# Designing a nanobody against YokI

The target is the bacterial SPBc2 prophage-derived UPF0720 protein YokI, possibly a single domain of it.

Target sequence: MKSKDGGKGKTTEPYDVVPYRPSNSPLENHHGVMDVWAKHNVPDYVSRGANTPTIALTQEQHNATKAVYRQWLFDKTGKKVGGKVDWKSVSPKEIQELTEKMFDVANVPRLARQEYYRAFNQYNFRE

Starting nanobody, numbered sequentially rather than by an antibody scheme: DVQLQASGGGSVQAGGSLRLSCVASQNMESFFRMGWYRQVPGSQRERVALIFFYYTEAAGSVEGRFTISRDNAKNSIYLQMNNLKPEDSAVYYCRAGAPTPYWGQGTQVTVSS

Predicted structure:
Amino acid sequence: MKSKDGGKGKTTEPYDVVPYRPSNSPLENHHGVMDVWAKHNVPDYVSRGANTPTIALTQEQHNATKAVYRQWLFDKTGKKVGGKVDWKSVSPKEIQELTEKMFDVANVPRLARQEYYRAFNQYNFRE
Amino acid sequence: DVQLQASGGGSVQAGGSLRLSCVASQNMESFFRMGWYRQVPGSQRERVALIFFYYTEAAGSVEGRFTISRDNAKNSIYLQMNNLKPEDSAVYYCRAGAPTPYWGQGTQVTVSS
Repeated sequence: MKSKDGGKGKTTEPYDVVPYRPSNSPLENHHGVMDVWAKHNVPDYVSRGANTPTIALTQEQHNATKAVYRQWLFDKTGKKVGGKVDWKSVSPKEIQELTEKMFDVANVPRLARQEYYRAFNQYNFRE
Repeated sequence: DVQLQASGGGSVQAGGSLRLSCVASQNMESFFRMGWYRQVPGSQRERVALIFFYYTEAAGSVEGRFTISRDNAKNSIYLQMNNLKPEDSAVYYCRAGAPTPYWGQGTQVTVSS
């Protein structure tokens, strides 16, 4: 029935900060701070956790972020695809720069980036 | 082990300003989350400002008056405190690090009427 289709999937707009799951819209949920980096560097982080904050992007935007990642990986590891990264050695500065380049190519507005970082910090750190 | 040294506290009249500094013994690029906290005797330590990557925030009670900033070249974070009020009087602490948090020594801020 229409309430199911109109409830969750229809209210998600590009750049909304949403939990990674469930994925109830045609938008794709992008991990701003890369999941694999957080797995190795953020205490108690649950890789691909359902409640982890993400930012909703169109498929085209999300593909553009993946292209940025592939180029960064190539620059990091040399010319070989699938090179191994020591994620604990990737500094906060390096990952911040990658995070922002992905946001740039997806045209994520500054306020949405701020909301994303706020949500990520609130979810992953207690005080 | 990481050492944090907070400084810049002192006595000031209400409406005045202070700038706190916190210097780290190792490269600040090792930290993605840092903050300033304060404590009055008999109360729990409360966060007043946070920096997380490029994101900064201030607690509601100090929003618009306190600003956290970072200078990686000096291995330092700062807390600019403007329009100080007597209720801002406390010992202020810097904190850095995840996964393991490190605390600085406190610096006293006293705001008189």

All structures and binding outcomes here are computed predictions, not measurements.

## Step 1

The binder's Tyr55, in CDR2, rests against target Gln114, Tyr117 and Arg118. What does Y55Q do?

It ranks lower than the starting design. Gln55 touches Gln114 and Tyr117 but not Arg118, which suggests that a slim, polar side chain covers this patch less well.

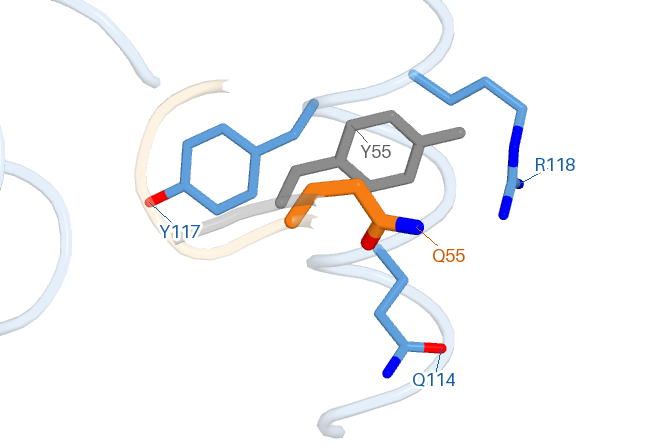
Y55Q beside target Gln114, Tyr117 and Arg118, with the old side chain gray, the new one orange and target residues blue. Only one of the repeated predictions is pictured each time, with dashes for its possible hydrogen bonds; some don't hold up in repeat predictions, and the text doesn't count them.

## Step 2

In CDR1, Glu29 forms a salt bridge with target Lys93. How does the shorter acid of E29D fare?

The replacement is predicted to be neutral, and the starting design stays. Asp29 still touches Lys93, and a backbone-to-backbone hydrogen bond may offset the lost salt bridge.

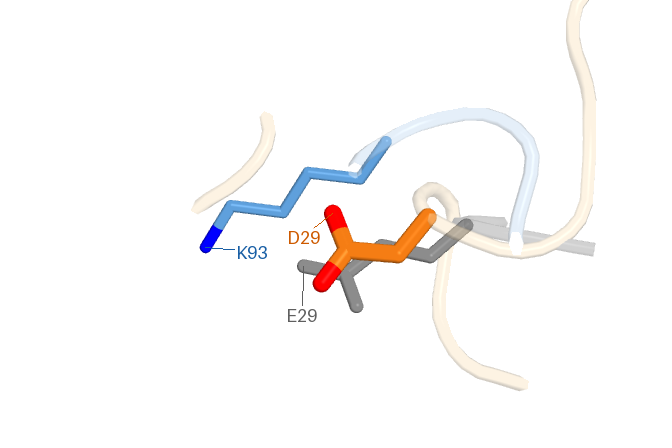
E29D beside target Lys93.

## Step 3

CDR2's Phe52 lies against target Tyr117, Phe120, Asn121 and Phe125, with Tyr55 on the Gln114, Tyr117 and Arg118 patch. What follows from F52D with Y55W?

The pair ranks far lower, and no reliable binding pose emerges. Burying a charge among aromatic rings is probably costly, though the bulky tryptophan may contribute.

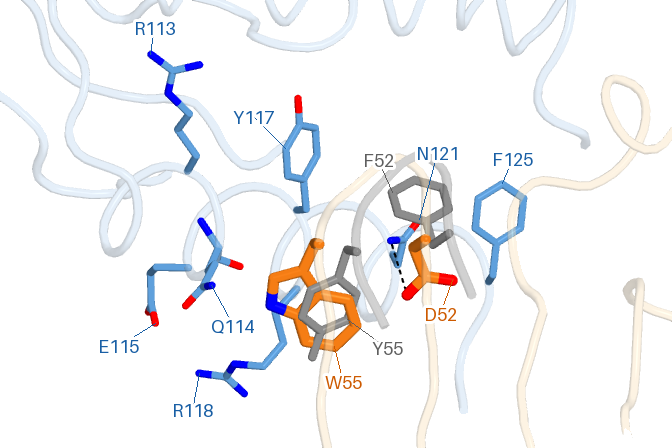
F52D and Y55W, with target Gln114, Tyr117, Arg118, Asn121 and Phe125.

## Step 4

In CDR1, Phe31 only grazes target Pro92, while Arg33 hydrogen-bonds to Asn121, touches Phe125 and forms a salt bridge with Glu127. What about F31P with R33N?

Binding is predicted to weaken greatly. Pro31 still grazes Pro92, Asn33 keeps only Phe125, and Glu29's salt bridge disappears. Losing arginine's charge and reach is a plausible cause, but proline could also distort the loop.

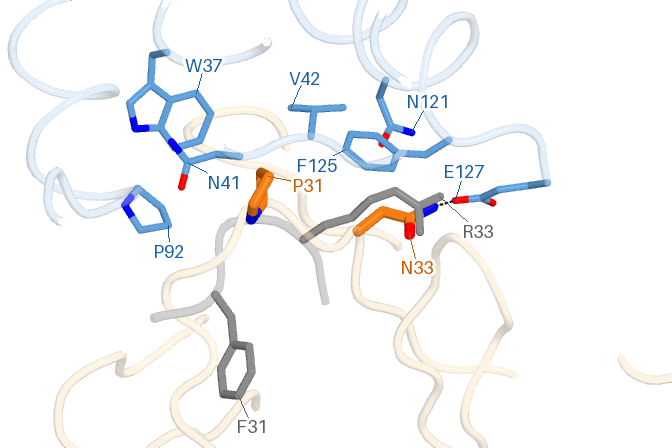
F31P and R33N, with target Pro92, Asn121, Phe125 and Glu127.

## Step 5

Binder Arg33 pairs with target Glu127, and Phe52 sits among target aromatic rings. How does R33I with F52R rank?

It ranks far lower. The binder shifts, leaving Ile33 hardly touching Asn121 and Arg52 without a stable partner. Framework Tyr37 and CDR3's Arg95 also lose their bonds to Glu127, so the new arginine does not appear to stand in for the old.

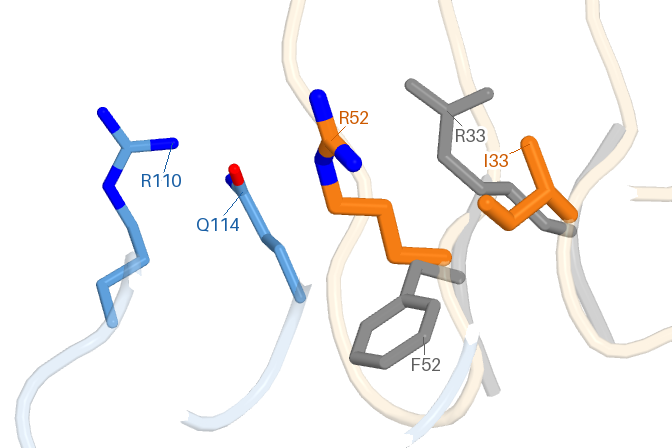
R33I and F52R, with the old binder laid onto the new pose near target Arg110 and Gln114.

## Step 6

CDR1's Phe32 touches target Trp37, Pro92 and Phe125, and CDR2's Phe53 touches Trp37, Pro92, Ile95 and Gln96. What happens when F32Y and F53Y add a hydroxyl to each?

The pair is predicted to be strongly deleterious. Tyr32 loses Phe125, and Tyr53 retains only Gln96. This largely nonpolar surface may have no room or partner for one or both hydroxyls.

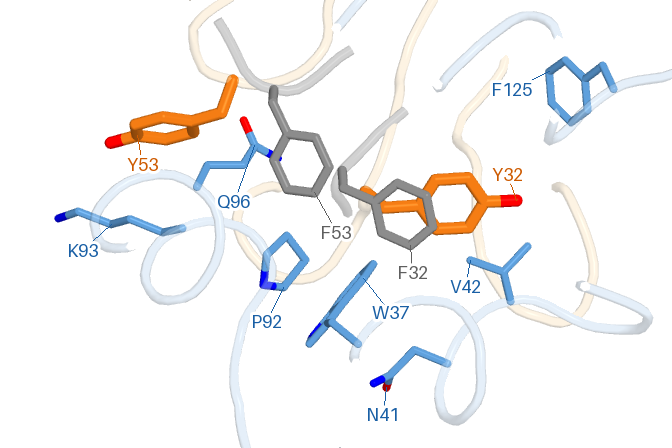
F32Y and F53Y, with target Trp37, Pro92, Gln96 and Phe125.

## Step 7

Binder Phe32 meets target Trp37, Pro92 and Phe125, while Tyr55 meets Gln114, Tyr117 and Arg118. What is the effect of F32W with Y55F?

The design ranks lower. Trp32 adds target Val42, and binder Glu57 gains a salt bridge with Arg118, but Phe55 no longer touches that arginine. Added contacts do not ensure a gain, and either replacement could be responsible.

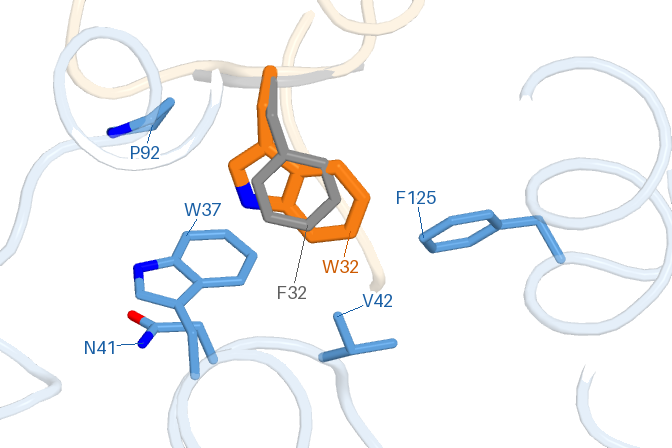
F32W, with target Trp37, Val42, Pro92 and Phe125.

## Step 8

Binder Phe53 nestles against target Trp37, Pro92, Ile95 and Gln96. What does F53W do alone?

It is predicted to weaken binding. Trp53 keeps Ile95 and Gln96 but trades Trp37 and Pro92 for Val33 and Tyr117, suggesting that the larger ring cannot sit as phenylalanine does.

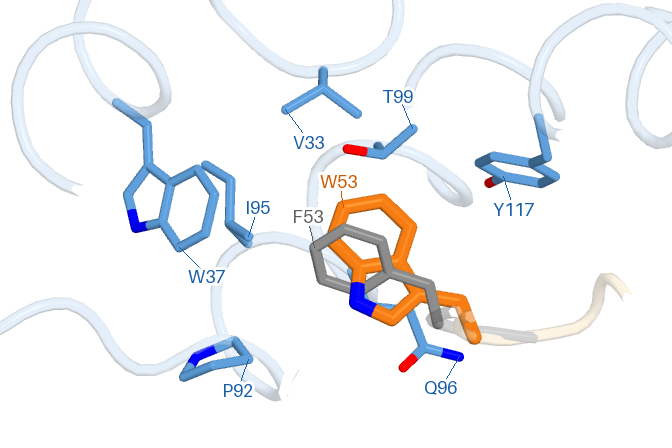
F53W, with target Val33, Trp37, Pro92, Ile95, Gln96 and Tyr117.

## Step 9

Binder Glu29 pairs with target Lys93, and CDR2's Tyr54 lies along Gln96 and Glu100. How does E29D with Y54V compare?

It ranks higher and becomes the running best. Asp29 makes both a salt bridge and a backbone hydrogen bond with Lys93. Val54 touches Gln96 and Tyr117, and its backbone hydrogen-bonds to Gln96. Since E29D alone was neutral, valine probably drives the gain, perhaps by letting the loop settle closer.

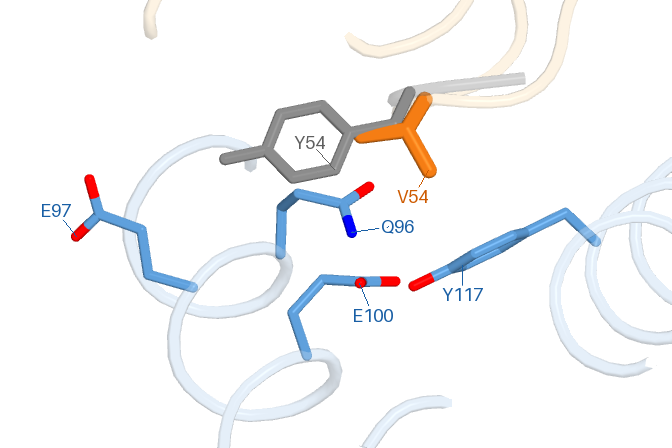
Y54V, with target Gln96, Glu100 and Tyr117.

## Step 10

Binder Arg33 bonds to target Asn121 and Glu127, and Tyr55 covers Gln114, Tyr117 and Arg118. What comes of R33G with Y55L?

The pair ranks far below the running best, with no trustworthy pose. Glycine removes the side chain that made those bonds, a plausible cause, although this step cannot separate the replacements.

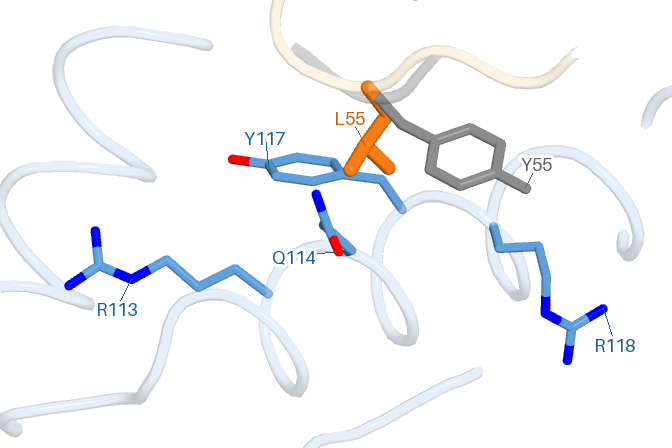
Y55L, with the variant laid onto the earlier pose beside target Gln114, Tyr117 and Arg118.

## Step 11

In CDR3, Ala98 now has no consistent target contact, and Pro99 touches target Pro43. What do A98G and P99R do?

Together they are predicted to strengthen binding, and both are carried forward. Gly98 stays free of the target, Arg99 reaches Asn41 and Lys88, and binder Phe32 gains Asn41 and Val42. Longer reach, a more flexible loop or both may help.

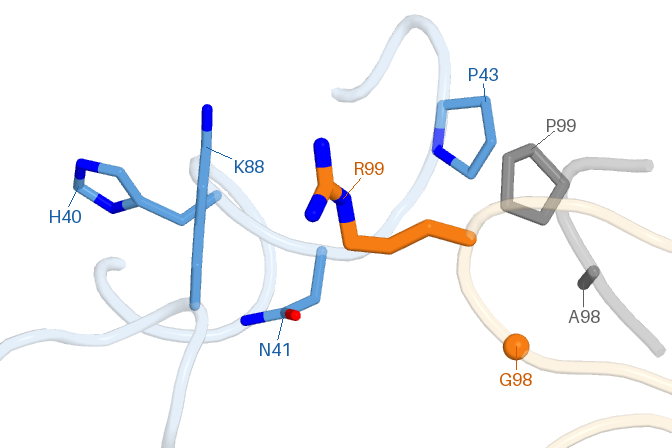
A98G and P99R, with target His40, Asn41, Pro43 and Lys88.

## Step 12

Binder Arg99 lies against target Asn41 and Lys88. How does R99F fare?

It is predicted to be deleterious. Phe99 lies instead against Val42, Pro43 and Phe125. Binder Phe32 loses Asn41 and Val42, and binder Tyr37 fits less closely against Glu127, so the new ring may disturb its neighbors.

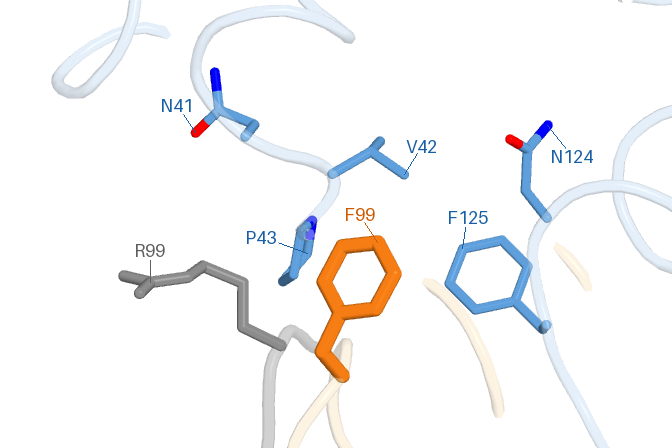
R99F, with the old binder laid onto the new pose near target Asn41, Val42, Pro43 and Phe125.

## Step 13

Binder Arg33 engages target Asn121, Phe125 and Glu127, and Phe52 meets Tyr117, Phe120, Asn121 and Phe125. What if R33V and F52M are made together?

Predicted binding weakens sharply. Val33 only brushes Asn121, Met52 loses Phe120 and Phe125, and binder Phe53 slips off Trp37 and Pro92. Nonpolar character alone seems unable to replace the charge and ring removed.

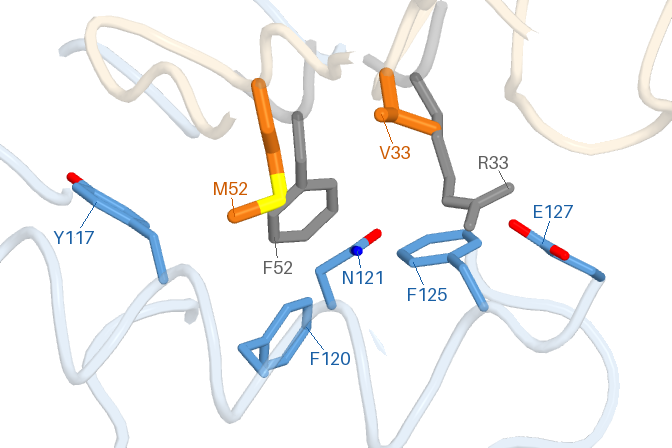
R33V and F52M, with target Tyr117, Phe120, Asn121, Phe125 and Glu127.

## Step 14

Binder Arg33 pairs with target Glu127, and Tyr55 now hydrogen-bonds to Arg118 while covering its usual patch. Where does R33Y with Y55N rank?

It ranks far lower. Tyr33 makes only slight contact with Glu127, framework Arg47 loses its salt bridge there, and Asn55 misses Arg118. Both sites probably suffer.

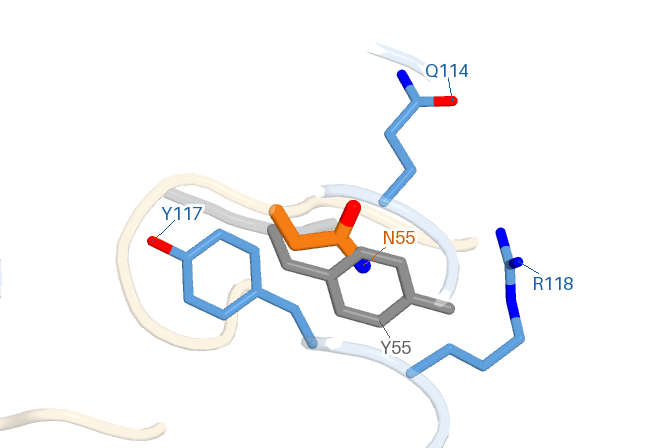
Y55N, with target Gln114, Tyr117 and Arg118.

## Step 15

Binder Phe32 and Phe53 share target Trp37 and Pro92, with Phe32 also reaching Asn41, Val42 and Phe125, and Phe53 reaching Ile95 and Gln96. What results from F32Q with F53S?

The effect is predicted to be severely deleterious, and the binder has no dependable placement. Smaller polar side chains probably leave this hydrophobic surface poorly covered.

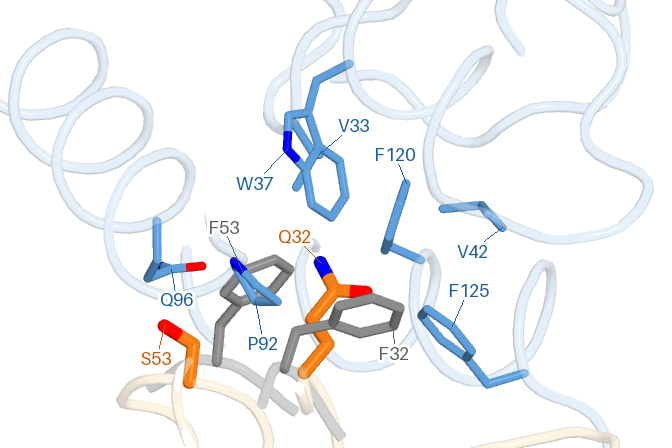
F32Q and F53S, with target Trp37, Val42, Pro92, Gln96 and Phe125.

## Step 16

Binder Tyr55 touches target Gln114, Tyr117 and Arg118, hydrogen-bonding to the last. What does Y55L do by itself?

It ranks higher and joins the running best. Leu55 keeps the same neighbors without the hydrogen bond. Binder Phe53 gains Tyr117, Val54 gains Glu100 and Glu57 rests against Arg118, though Phe32 and Phe53 shed some contacts. A compact nonpolar side chain may seat CDR2 better. This also points to R33G as the problem in step 10, albeit in a slightly different design.

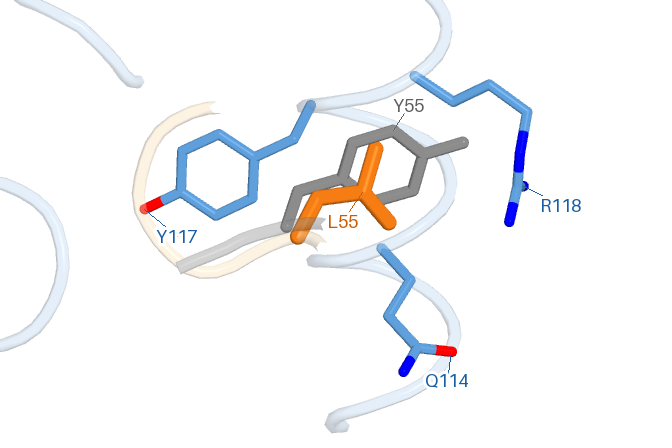
Y55L, with target Gln114, Tyr117 and Arg118.

## Step 17

Binder Phe52 meets target Tyr117, Phe120, Asn121 and Phe125, and CDR2's Glu57 forms a salt bridge with Arg118. What about F52M with E57Y?

The pair is predicted to weaken binding drastically, with no convincing pose. An aromatic ring and a charge pair are removed together, and either loss could matter.

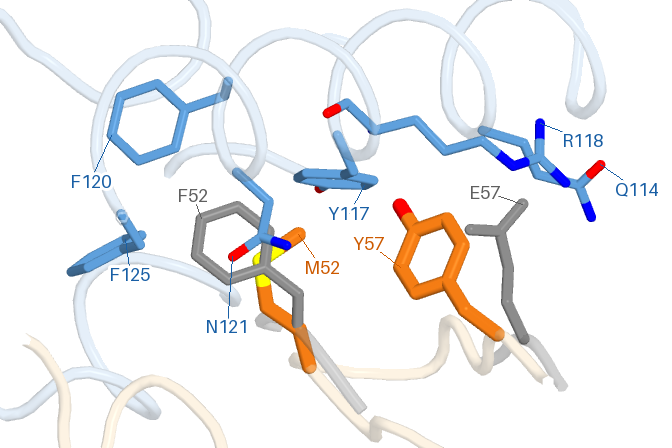
F52M and E57Y, with target Tyr117, Arg118, Phe120, Asn121 and Phe125.

## Step 18

Binder Leu55 spans target Gln114, Tyr117 and Arg118, and Glu57 pairs with Arg118. How do L55S and E57D compare?

They rank lower. Ser55 touches only Tyr117, and Asp57 meets Arg118 without a salt bridge. Both side chains may be too short.

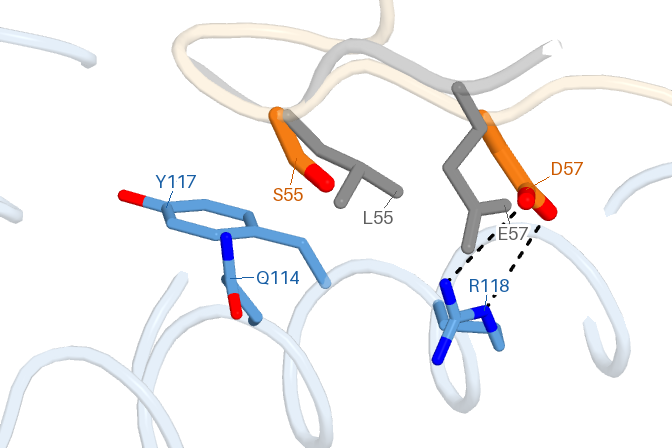
L55S and E57D, with target Gln114, Tyr117 and Arg118.

## What the target wants from a binder

The overall best comes from step 16 and carries E29D, Y54V, Y55L, A98G and P99R. It ranks far higher than the start, with a confidently predicted interface.

Final sequence: DVQLQASGGGSVQAGGSLRLSCVASQNMDSFFRMGWYRQVPGSQRERVALIFFVLTEAAGSVEGRFTISRDNAKNSIYLQMNNLKPEDSAVYYCRAGGRTPYWGQGTQVTVSS

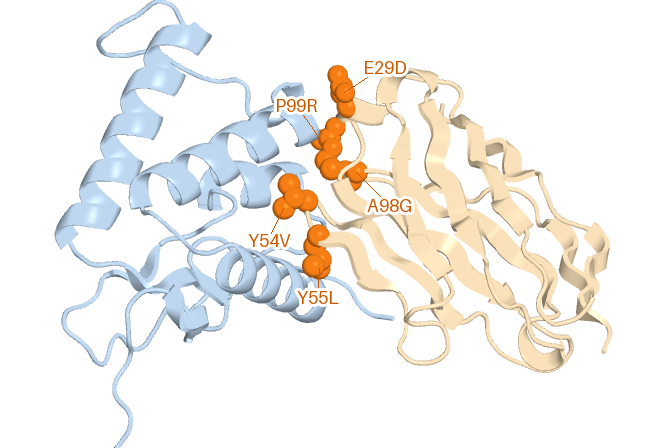
The final complex, with the target pale blue, the binder pale orange and side chains that differ from the start as orange spheres.

The predictions favor phenylalanine at binder positions 32, 52 and 53, covering the hydrophobic surface around target Trp37, Pro92, Ile95, Tyr117, Phe120 and Phe125. They also favor keeping binder Arg33, Arg47, Arg95 and Tyr37 around target Glu127. Every design that replaced Arg33 or Phe52 ranked far lower, though each carried a second replacement.

Compact nonpolar residues are preferred at binder positions 54 and 55: valine near target Gln96 and leuline-sized coverage of Gln114, Tyr117 and Arg118, best supplied by Leu55. Glu57 has the reach to pair with target Arg118, and either acid serves at position 29 beside Lys93. In CDR3, Gly98 with Arg99 is favored, even though Arg99 sits near the like charge of target Lys88.

The predictions argue against tryptophan at 53, phenylalanine at 99, small polar residues at 55, and polar or charged side chains in place of the central phenylalanines.